User: The target is a lipocalin-like domain-containing protein from Cytophagales.

Target sequence: MKKSYSLLWCTMLVLAMAATGCKEKVKPVSERIAKAWTAESVKHGSTVVYTRGGSNNQTPAYSAFRLTLNNASGAKTATYTEFDGNTFNGSWDVENDNKLILSGLTPAPTGSGGRIEFTITSIEDAKLVLTRLTTSPKTGGSINEYTLTNP

Starting minibinder: PIEIQFSENIKLSILPDKENGKFYGYVIIYKKSDGEEEIYSSGFGYSGETEEEAVKIAIEKAKEIAKEILKKQ

Modelled complex:
């Protein structure tokens, strides 16, 4: 037990394992986001156009908005339904725990080339806030924010 | 897009589009205030069996919305 180098290496190994164990408390965003999401509220630019249960919604069709992110056996598939009722199917990924990417969307949403990127503004167990990183042509080029829930 | 000046301060924009094998007209309504034109309403999509039909429906709906905006002023 007086061999400094042996004790140092064992101590370093134990500290590394403890540090790794502490980080296991937080699941990756890619696991936490893999749910079916529906709209609680939606903004087009700075304008709130939909609030769930609202009586004066500008865009009440967001009641049918759905973003389903599957993660079955490593297959990350997405189903995405916009305010006009169009549904798109593709793949999803999360970059840097702060960006959601939908890709290979078919049919391709207007102006997207089959790809839509969002900032993950916040994520909780049952709540997800996404900001689309690109303008939305169908809403006049606005940057849209989606406040989503599960269920 | 098809632009229609509905009144001095209200402009309608209809974006014709084809998605998922269907024809659409998306409606964006602009309102002019203090010399600046900004998006006032958006998030409307109307479908038809042809581009012409979808656009016609979208124009009719955009005018209905614009009339309601004028009534609230």
């Amino acid at each position: 037990m007086k061999k400094s180098y042996s004790l140092l290496w064992c101590t370093m190994l134990v500290l590394a394992m403890a540090a790794t164990g502490c980080k296991e408390k937080v699941k990756p965003v890619s696991e936490r986001i893999a749910k079916a999401w529906t709209a609680e509220s939606v903004k087009h630019g700075s304008t709130v156009v939909y609030t769930r249960g609202g009586s004066n919604n500008q865009t009440p069709a967001y009641s049918a908005f759905r973003l389903t992110l599957n993660n079955a056996s490593g297959a990350k598939t997405a189903t995405y339904t916009e305010f006009d009722g169009n549904t798109f199917n593709g793949s999803w990924d999360v970059e840097n725990d702060n960006k959601l990417i939908l890709s290979g969307l078919t049919p391709a949403p207007t102006g997207s080339g089959g790809r839509i990127e969002f900032t993950i503004t916040s994520i909780e167990d049952a709540k997800l806030v996404l900001t689309r990183l690109t303008t939305s042509p169908k809403t006049g080029g606005s940057i849209n924010e989606y406040t989503l829930t599960n269920p | 897009p098809i632009e229609i000046q509905f009144s001095e301060n209200i402009k309608l924009s209809i974006l014709p589009d084809k998605e998922n094998g269907k024809f659409y007209g998306y409606v964006i309504i602009y309102k002019k205030s203090d010399g600046e034109e900004e998006i006032y309403s958006s998030g409307f999509g109307y479908s038809g069996e042809t581009e012409e039909e979808a656009v016609k429906i979208a124009i009719e709906k955009a005018k209905e919305i614009a009339k309601e905006i004028l009534k609230k002023q």

All structures and outcomes here are computed predictions, with no experimental confirmation.

The first mutant combines Ile28Ser and Ser41Asp. On neighbouring binder strands, Ile28 rests against the target's Gly140 and Ser41 hydrogen-bonds to its Gln58. What happens?

Reply: Predicted affinity falls sharply, so the starting design remains the incumbent. Ser28 hydrogen-bonds to the Gly140 backbone, while Asp41 only leans on Gln58, and the binder loses contact with the target's Phe88 and Pro107. Both positions become more polar, which may make them costlier to bury.

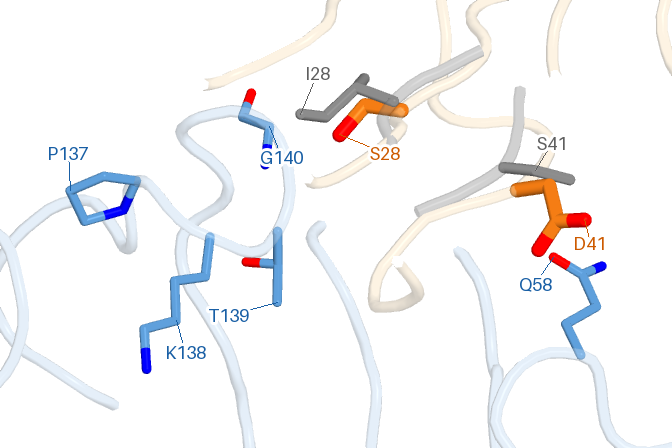
Ile28Ser and Ser41Asp near target Gln58 and Pro137 to Gly140, with old side chains gray, new ones orange and target residues blue. These views use one predicted model apiece and draw its polar contacts as dashes; the text counts only contacts that most of the models share.

User: What about Tyr24Met with Ser41Pro? The binder's Tyr24 hydrogen-bonds to target Asn86, and Ser41 to Gln58.

Reply: The incumbent stays, as predicted affinity falls steeply. Pro41 meets the target's Thr47, Val49 and Gln58, but the binder's adjacent Ser42 loses its hydrogen bonds to target His44 and Thr59. Met24 only grazes target Asp84 and Asn86. Proline, lacking a backbone NH, plausibly distorts the end of the strand.

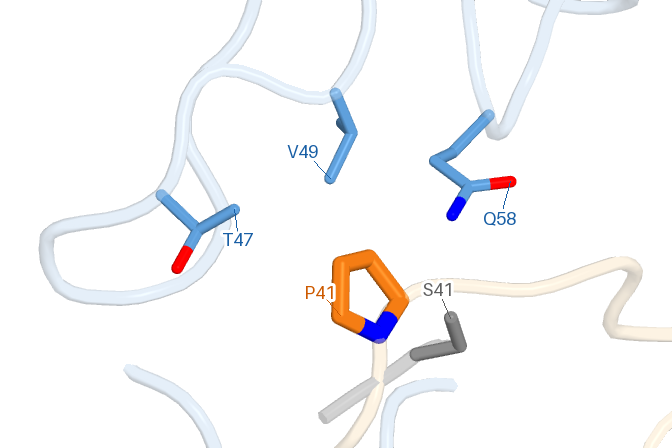
Ser41Pro with target Thr47, Val49 and Gln58.

User: Next come Asp17Ala and Ile28Pro. The binder's Asp17 hydrogen-bonds to target Thr110, and Ile28 lies against Gly140.

Reply: Predicted affinity falls, and neither mutation is kept. Ala17 touches Thr110 without a hydrogen bond, and Pro28 contacts target Thr139 and Gly140. The lost bond or a proline within a strand could be responsible.

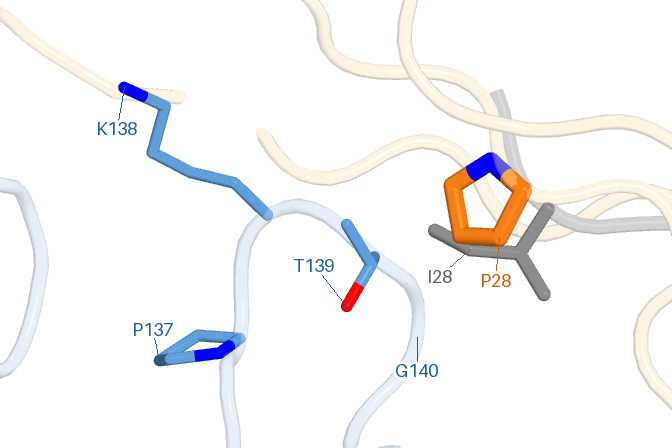
Ile28Pro beside target Pro137 to Gly140.

User: And Glu37Phe with Ser41Ala? The binder's Glu37 has no lasting target contact, while Ser41, on the same strand, bonds to Gln58.

Reply: Predicted affinity rises, making this mutant the incumbent. Ala41 sits against the target's Gln58, so the serine's hydrogen bond appears dispensable. Phe37 makes no lasting contact either. A small nonpolar residue may suit position 41, or phenylalanine may favor the strand, but the contacts don't settle it.

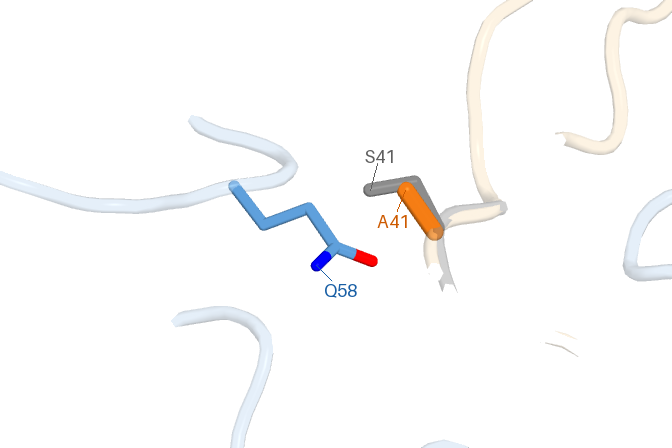
Ser41Ala next to target Gln58.

User: How do Asp17Glu and Val55Glu fare? Asp17 still bonds to target Thr110, and Val55, in the binder's helix, has no stable target contact.

Reply: There is a large fall in predicted affinity, so both are dropped. Glu17 reaches Thr110 without hydrogen-bonding, and the binder's Ala41 loses touch with Gln58. Glu55 stays off the target, though a charge there might unsettle the binder's own fold.

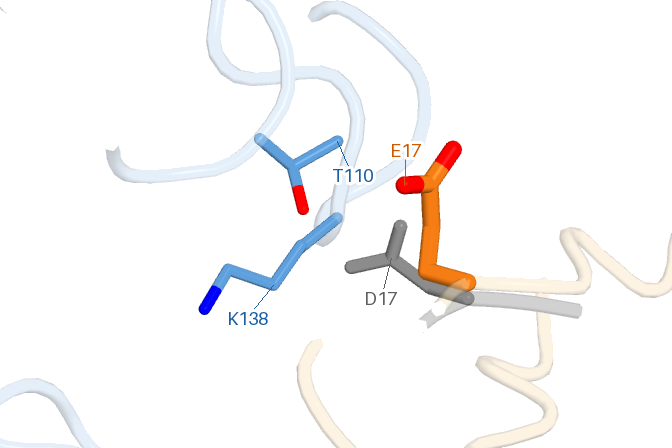
Asp17Glu with target Thr110 and Lys138.

User: Now Asp17Phe and Tyr24Met, which replace the binder residues hydrogen-bonded to target Thr110 and Asn86, respectively.

Reply: This pair becomes the incumbent, because predicted affinity rises. Phe17 spreads across the target's Thr110, Pro137 and Lys138, while Met24 just brushes Asp84 and Asn86. The binder's Glu19 trades its hydrogen bond to Asn86 for packing, and Leu15 eases away from Pro137. The ring probably covers nonpolar surface that aspartate, alanine and glutamate cannot, although Met24 may contribute. Its presence here also points to Pro41 as the likelier problem earlier.

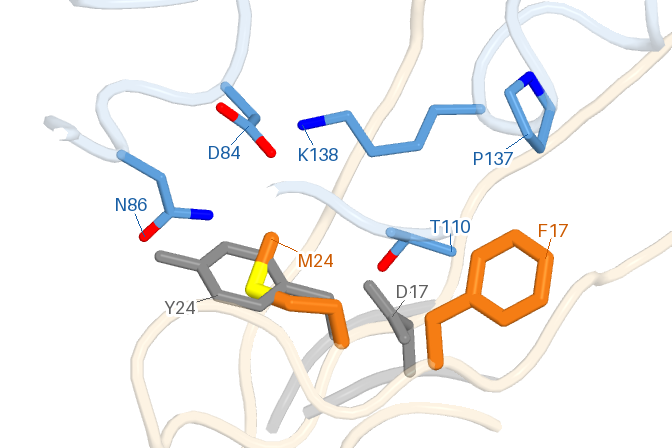
Asp17Phe and Tyr24Met among target Asp84, Asn86, Thr110, Pro137 and Lys138.

User: What of Leu15Arg with Phe44Tyr? The binder's Leu15 now grazes target Pro137, and Phe44 lies against Gln58.

Reply: Predicted affinity falls a long way, and the incumbent holds. Arg15 hydrogen-bonds to the Pro137 backbone and touches target Gly140, while Tyr44 keeps the Gln58 contact. The contacts don't explain the loss, though arginine's charge might be unwelcome near the target's Lys138.

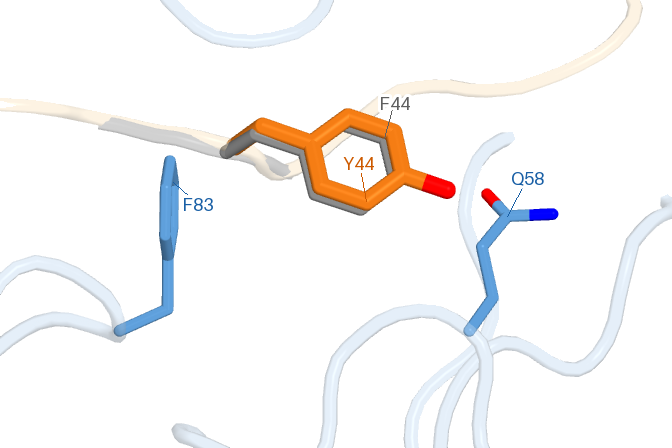
Phe44Tyr beside target Gln58 and Phe83.

User: Consider Glu19Lys with Met24Tyr. The binder's Glu19 forms a salt bridge with target Lys138, hydrogen-bonds to Thr110 and contacts Asn86, Phe88 and Pro109, but lies near the acidic Glu82 and Asp84. Met24 skims Asp84 and Asn86.

Reply: Predicted affinity falls sharply, and the mutant, which cannot be placed reliably on the target, is discarded. Tyr24 was tolerated in earlier designs, so Lys19 is the main suspect. Losing the Thr110 bonds and facing Lys138 with a like charge probably outweigh any attraction to the acids.

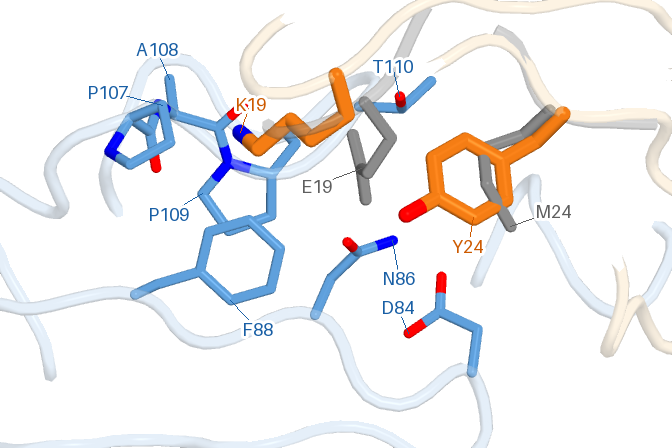
Glu19Lys and Met24Tyr laid onto the incumbent's pose, near target Asp84, Asn86, Phe88 and Thr110.

User: And Lys18Arg with Ala41Leu? The binder's Lys18 has only a glancing contact with target Thr110, and Ala41 rests on Gln58.

Reply: The fall in predicted affinity is large, leaving the incumbent unchanged. Both new residues make the same contacts as the old, so no cause is evident. Leucine may be too bulky beside Gln58, but the arginine cannot be ruled out.

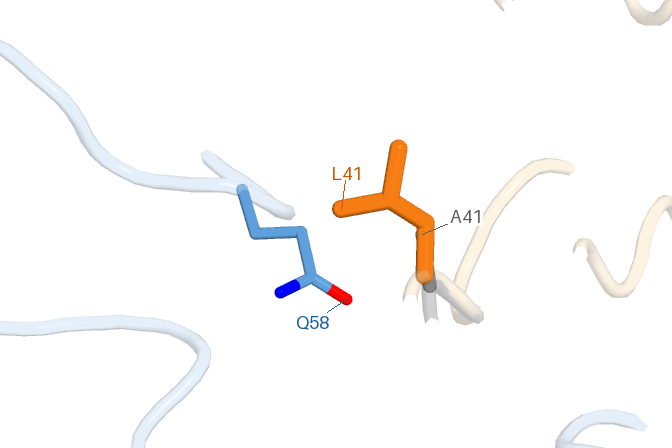
Ala41Leu against target Gln58.

User: Next are Glu19Gln and Phe44Leu. In the binder, Glu19 engages target Thr110 and Lys138, and Phe44 contacts Gln58.

Reply: Predicted affinity falls heavily, with no dependable binding arrangement, so neither is retained. Glutamine keeps glutamate's shape but cannot form the salt bridge, and leucine lacks a flat aromatic face. Either loss could matter.

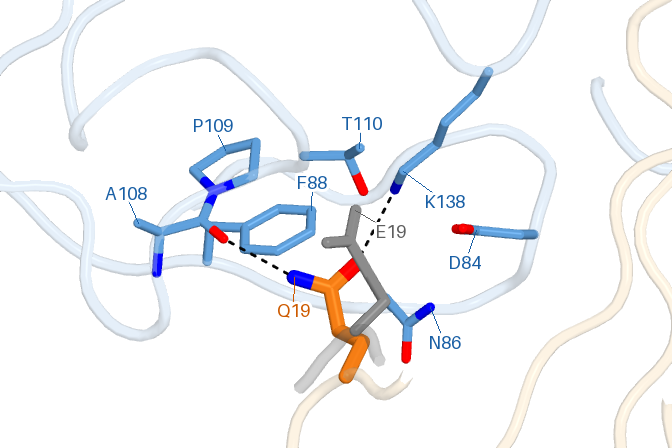
Glu19Gln with target Asn86, Phe88, Thr110 and Lys138.

User: What do Ile39Leu and Gly43Arg do? The binder's Ile39 touches target Gly140, and Gly43, in a loop, lightly contacts His44, Thr59, Phe83 and Thr139.

Reply: The incumbent survives a steep fall in predicted affinity for this mutant. Leu39 now meets target His44, while Arg43 bonds to the Gln58 backbone and lies against Pro60. The binder's Phe44 gains contacts, but its Tyr26 leaves Phe83 and its Ser42 loses a backbone bond to Gln58. This suggests that a large side chain at position 43 pushes the binder out of place.

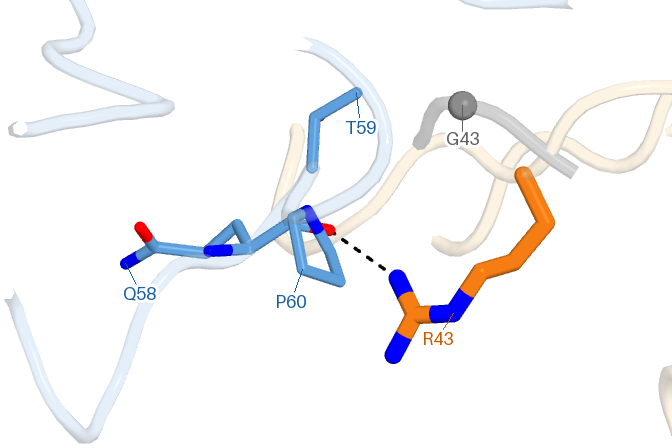
Gly43Arg near target Gln58, Thr59 and Pro60, with the old binder laid onto the new pose.

User: How about Ile39Val with Phe44Tyr? These binder residues currently rest on target Gly140 and Gln58, respectively.

Reply: Predicted affinity falls, and both are set aside. The shorter Val39 hardly reaches Gly140, which may cost some packing, while Tyr44 still meets Gln58. Both Tyr44 mutants lose ground, so the added hydroxyl may be unfavorable, though it never appears alone.

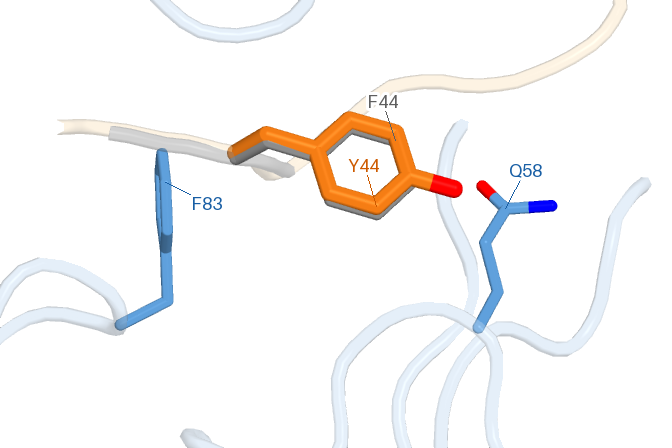
Phe44Tyr with target Gln58 and Phe83.

User: Then Tyr26Trp with Gly43Met? The binder's Tyr26 hydrogen-bonds to target Asp84 and contacts Phe83 and Lys138, while Gly43 sits close to His44, Thr59, Phe83 and Thr139.

Reply: A large fall in predicted affinity keeps the incumbent in place, and no trustworthy pose emerges. Tryptophan removes the hydroxyl that suits Asp84, and both mutations add bulk near Phe83, so crowding is a plausible cause.

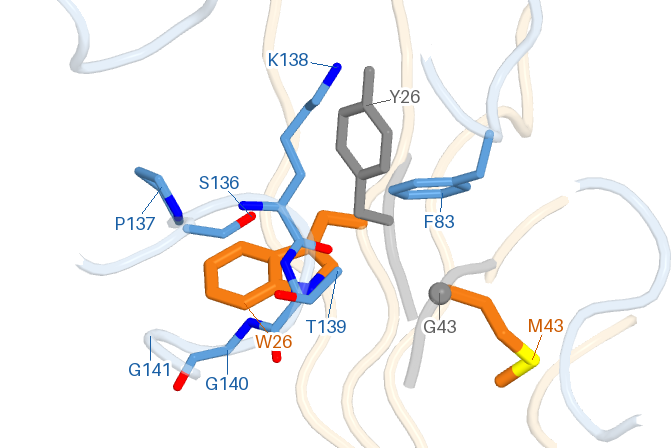
Tyr26Trp and Gly43Met laid onto the incumbent's pose, near target Phe83 and Ser136 to Gly141.

User: What about Ile28Val and Gly45Ala? In the incumbent, Ile28 contacts target Thr139 and Gly140, and Gly45, on a strand, only skims Phe83.

Reply: Predicted affinity rises, and the mutant takes over as incumbent. Val28 preserves both contacts and, unlike serine or proline, keeps a branched side chain suited to a strand. Ala45 settles against the target's Phe83 and Asp84. Its methyl group may fill a small gap, though the two mutations' shares cannot be separated.

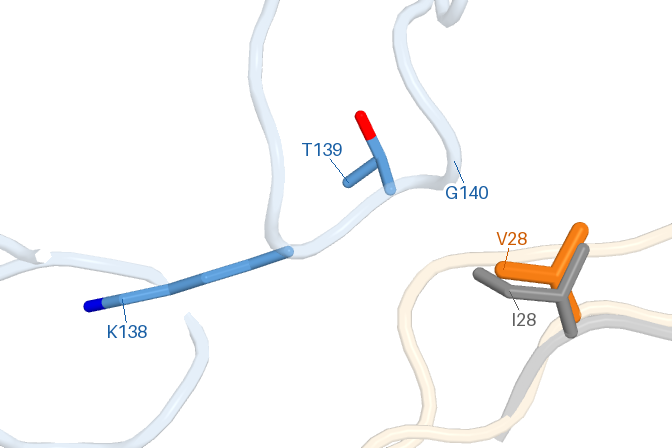
Ile28Val beside target Lys138, Thr139 and Gly140.

User: Now Glu19Ile with Tyr30Asp. The binder's Glu19 still bonds to target Thr110 and Lys138, and Tyr30 brushes Gly140.

Reply: Predicted affinity falls sharply, the pose becomes uncertain, and the incumbent stands. Isoleucine can make none of glutamate's side-chain bonds, a likely cost. Aspartate, a poor strand former, may also weaken the binder's sheet.

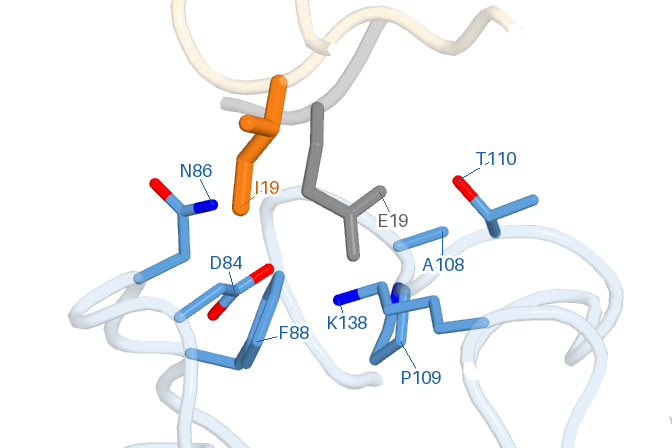
Glu19Ile laid onto the incumbent's pose, near target Asn86, Phe88, Thr110 and Lys138.

User: And Phe17Asn with Glu19Leu? The binder's Phe17 covers target Thr110, Pro137 and Lys138, and Glu19 bonds to Thr110 and Lys138.

Reply: Predicted affinity falls, so neither is adopted. Asn17 hydrogen-bonds to Thr110 but gives up Pro137 and Lys138. Leu19 retains contact with target Asn86 and Phe88 while losing the polar bonds. A pose is evidently possible without Glu19, but the lost salt bridge and aromatic packing probably both count against it.

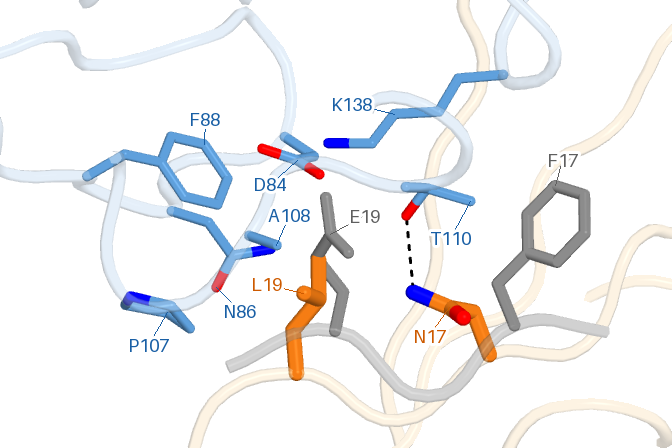
Glu19Leu and Phe17Asn among target Asn86, Phe88, Thr110 and Lys138.

User: Which design is best overall, and what does this target want?

Reply: The best carries Asp17Phe, Tyr24Met, Ile28Val, Glu37Phe, Ser41Ala and Gly45Ala. Its predicted affinity is far above the starting design's, and its interface is modelled with confidence.

Final sequence: PIEIQFSENIKLSILPFKENGKFMGYVVIYKKSDGEFEIYASGFAYSGETEEEAVKIAIEKAKEIAKEILKKQ

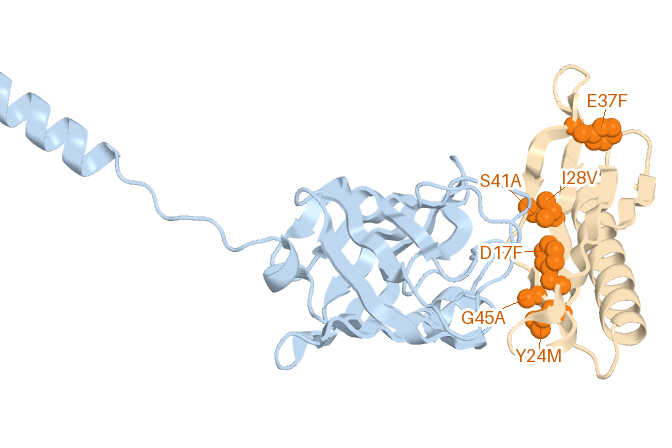
The final complex, with the target pale blue, the binder pale orange and side chains that differ from the start as orange spheres.

The predictions favor a binder sheet with a few polar anchors amid closely fitted nonpolar side chains. The anchors are Glu19, for the target's Thr110 and Lys138; Tyr26, for its Asp84; and Ser42, for its His44 and the backbone of Gln58 and Thr59.

Around these, they favor an aromatic ring at binder position 17 over target Thr110, Pro137 and Lys138, and branched nonpolar residues, Val28 and Ile39, against Gly140. Near the target's Gln58 and Phe83, the preferred binder residues are Phe44 and the small Ala41, Gly43 and Ala45.

They disfavor replacing Glu19, putting proline in the contacting strands, adding bulk at positions 26, 41 or 43, and introducing charges at 15, 30, 41 or 55. A new hydrogen bond does not assure a predicted gain. Because the mutations come in pairs, each single-position preference remains an inference.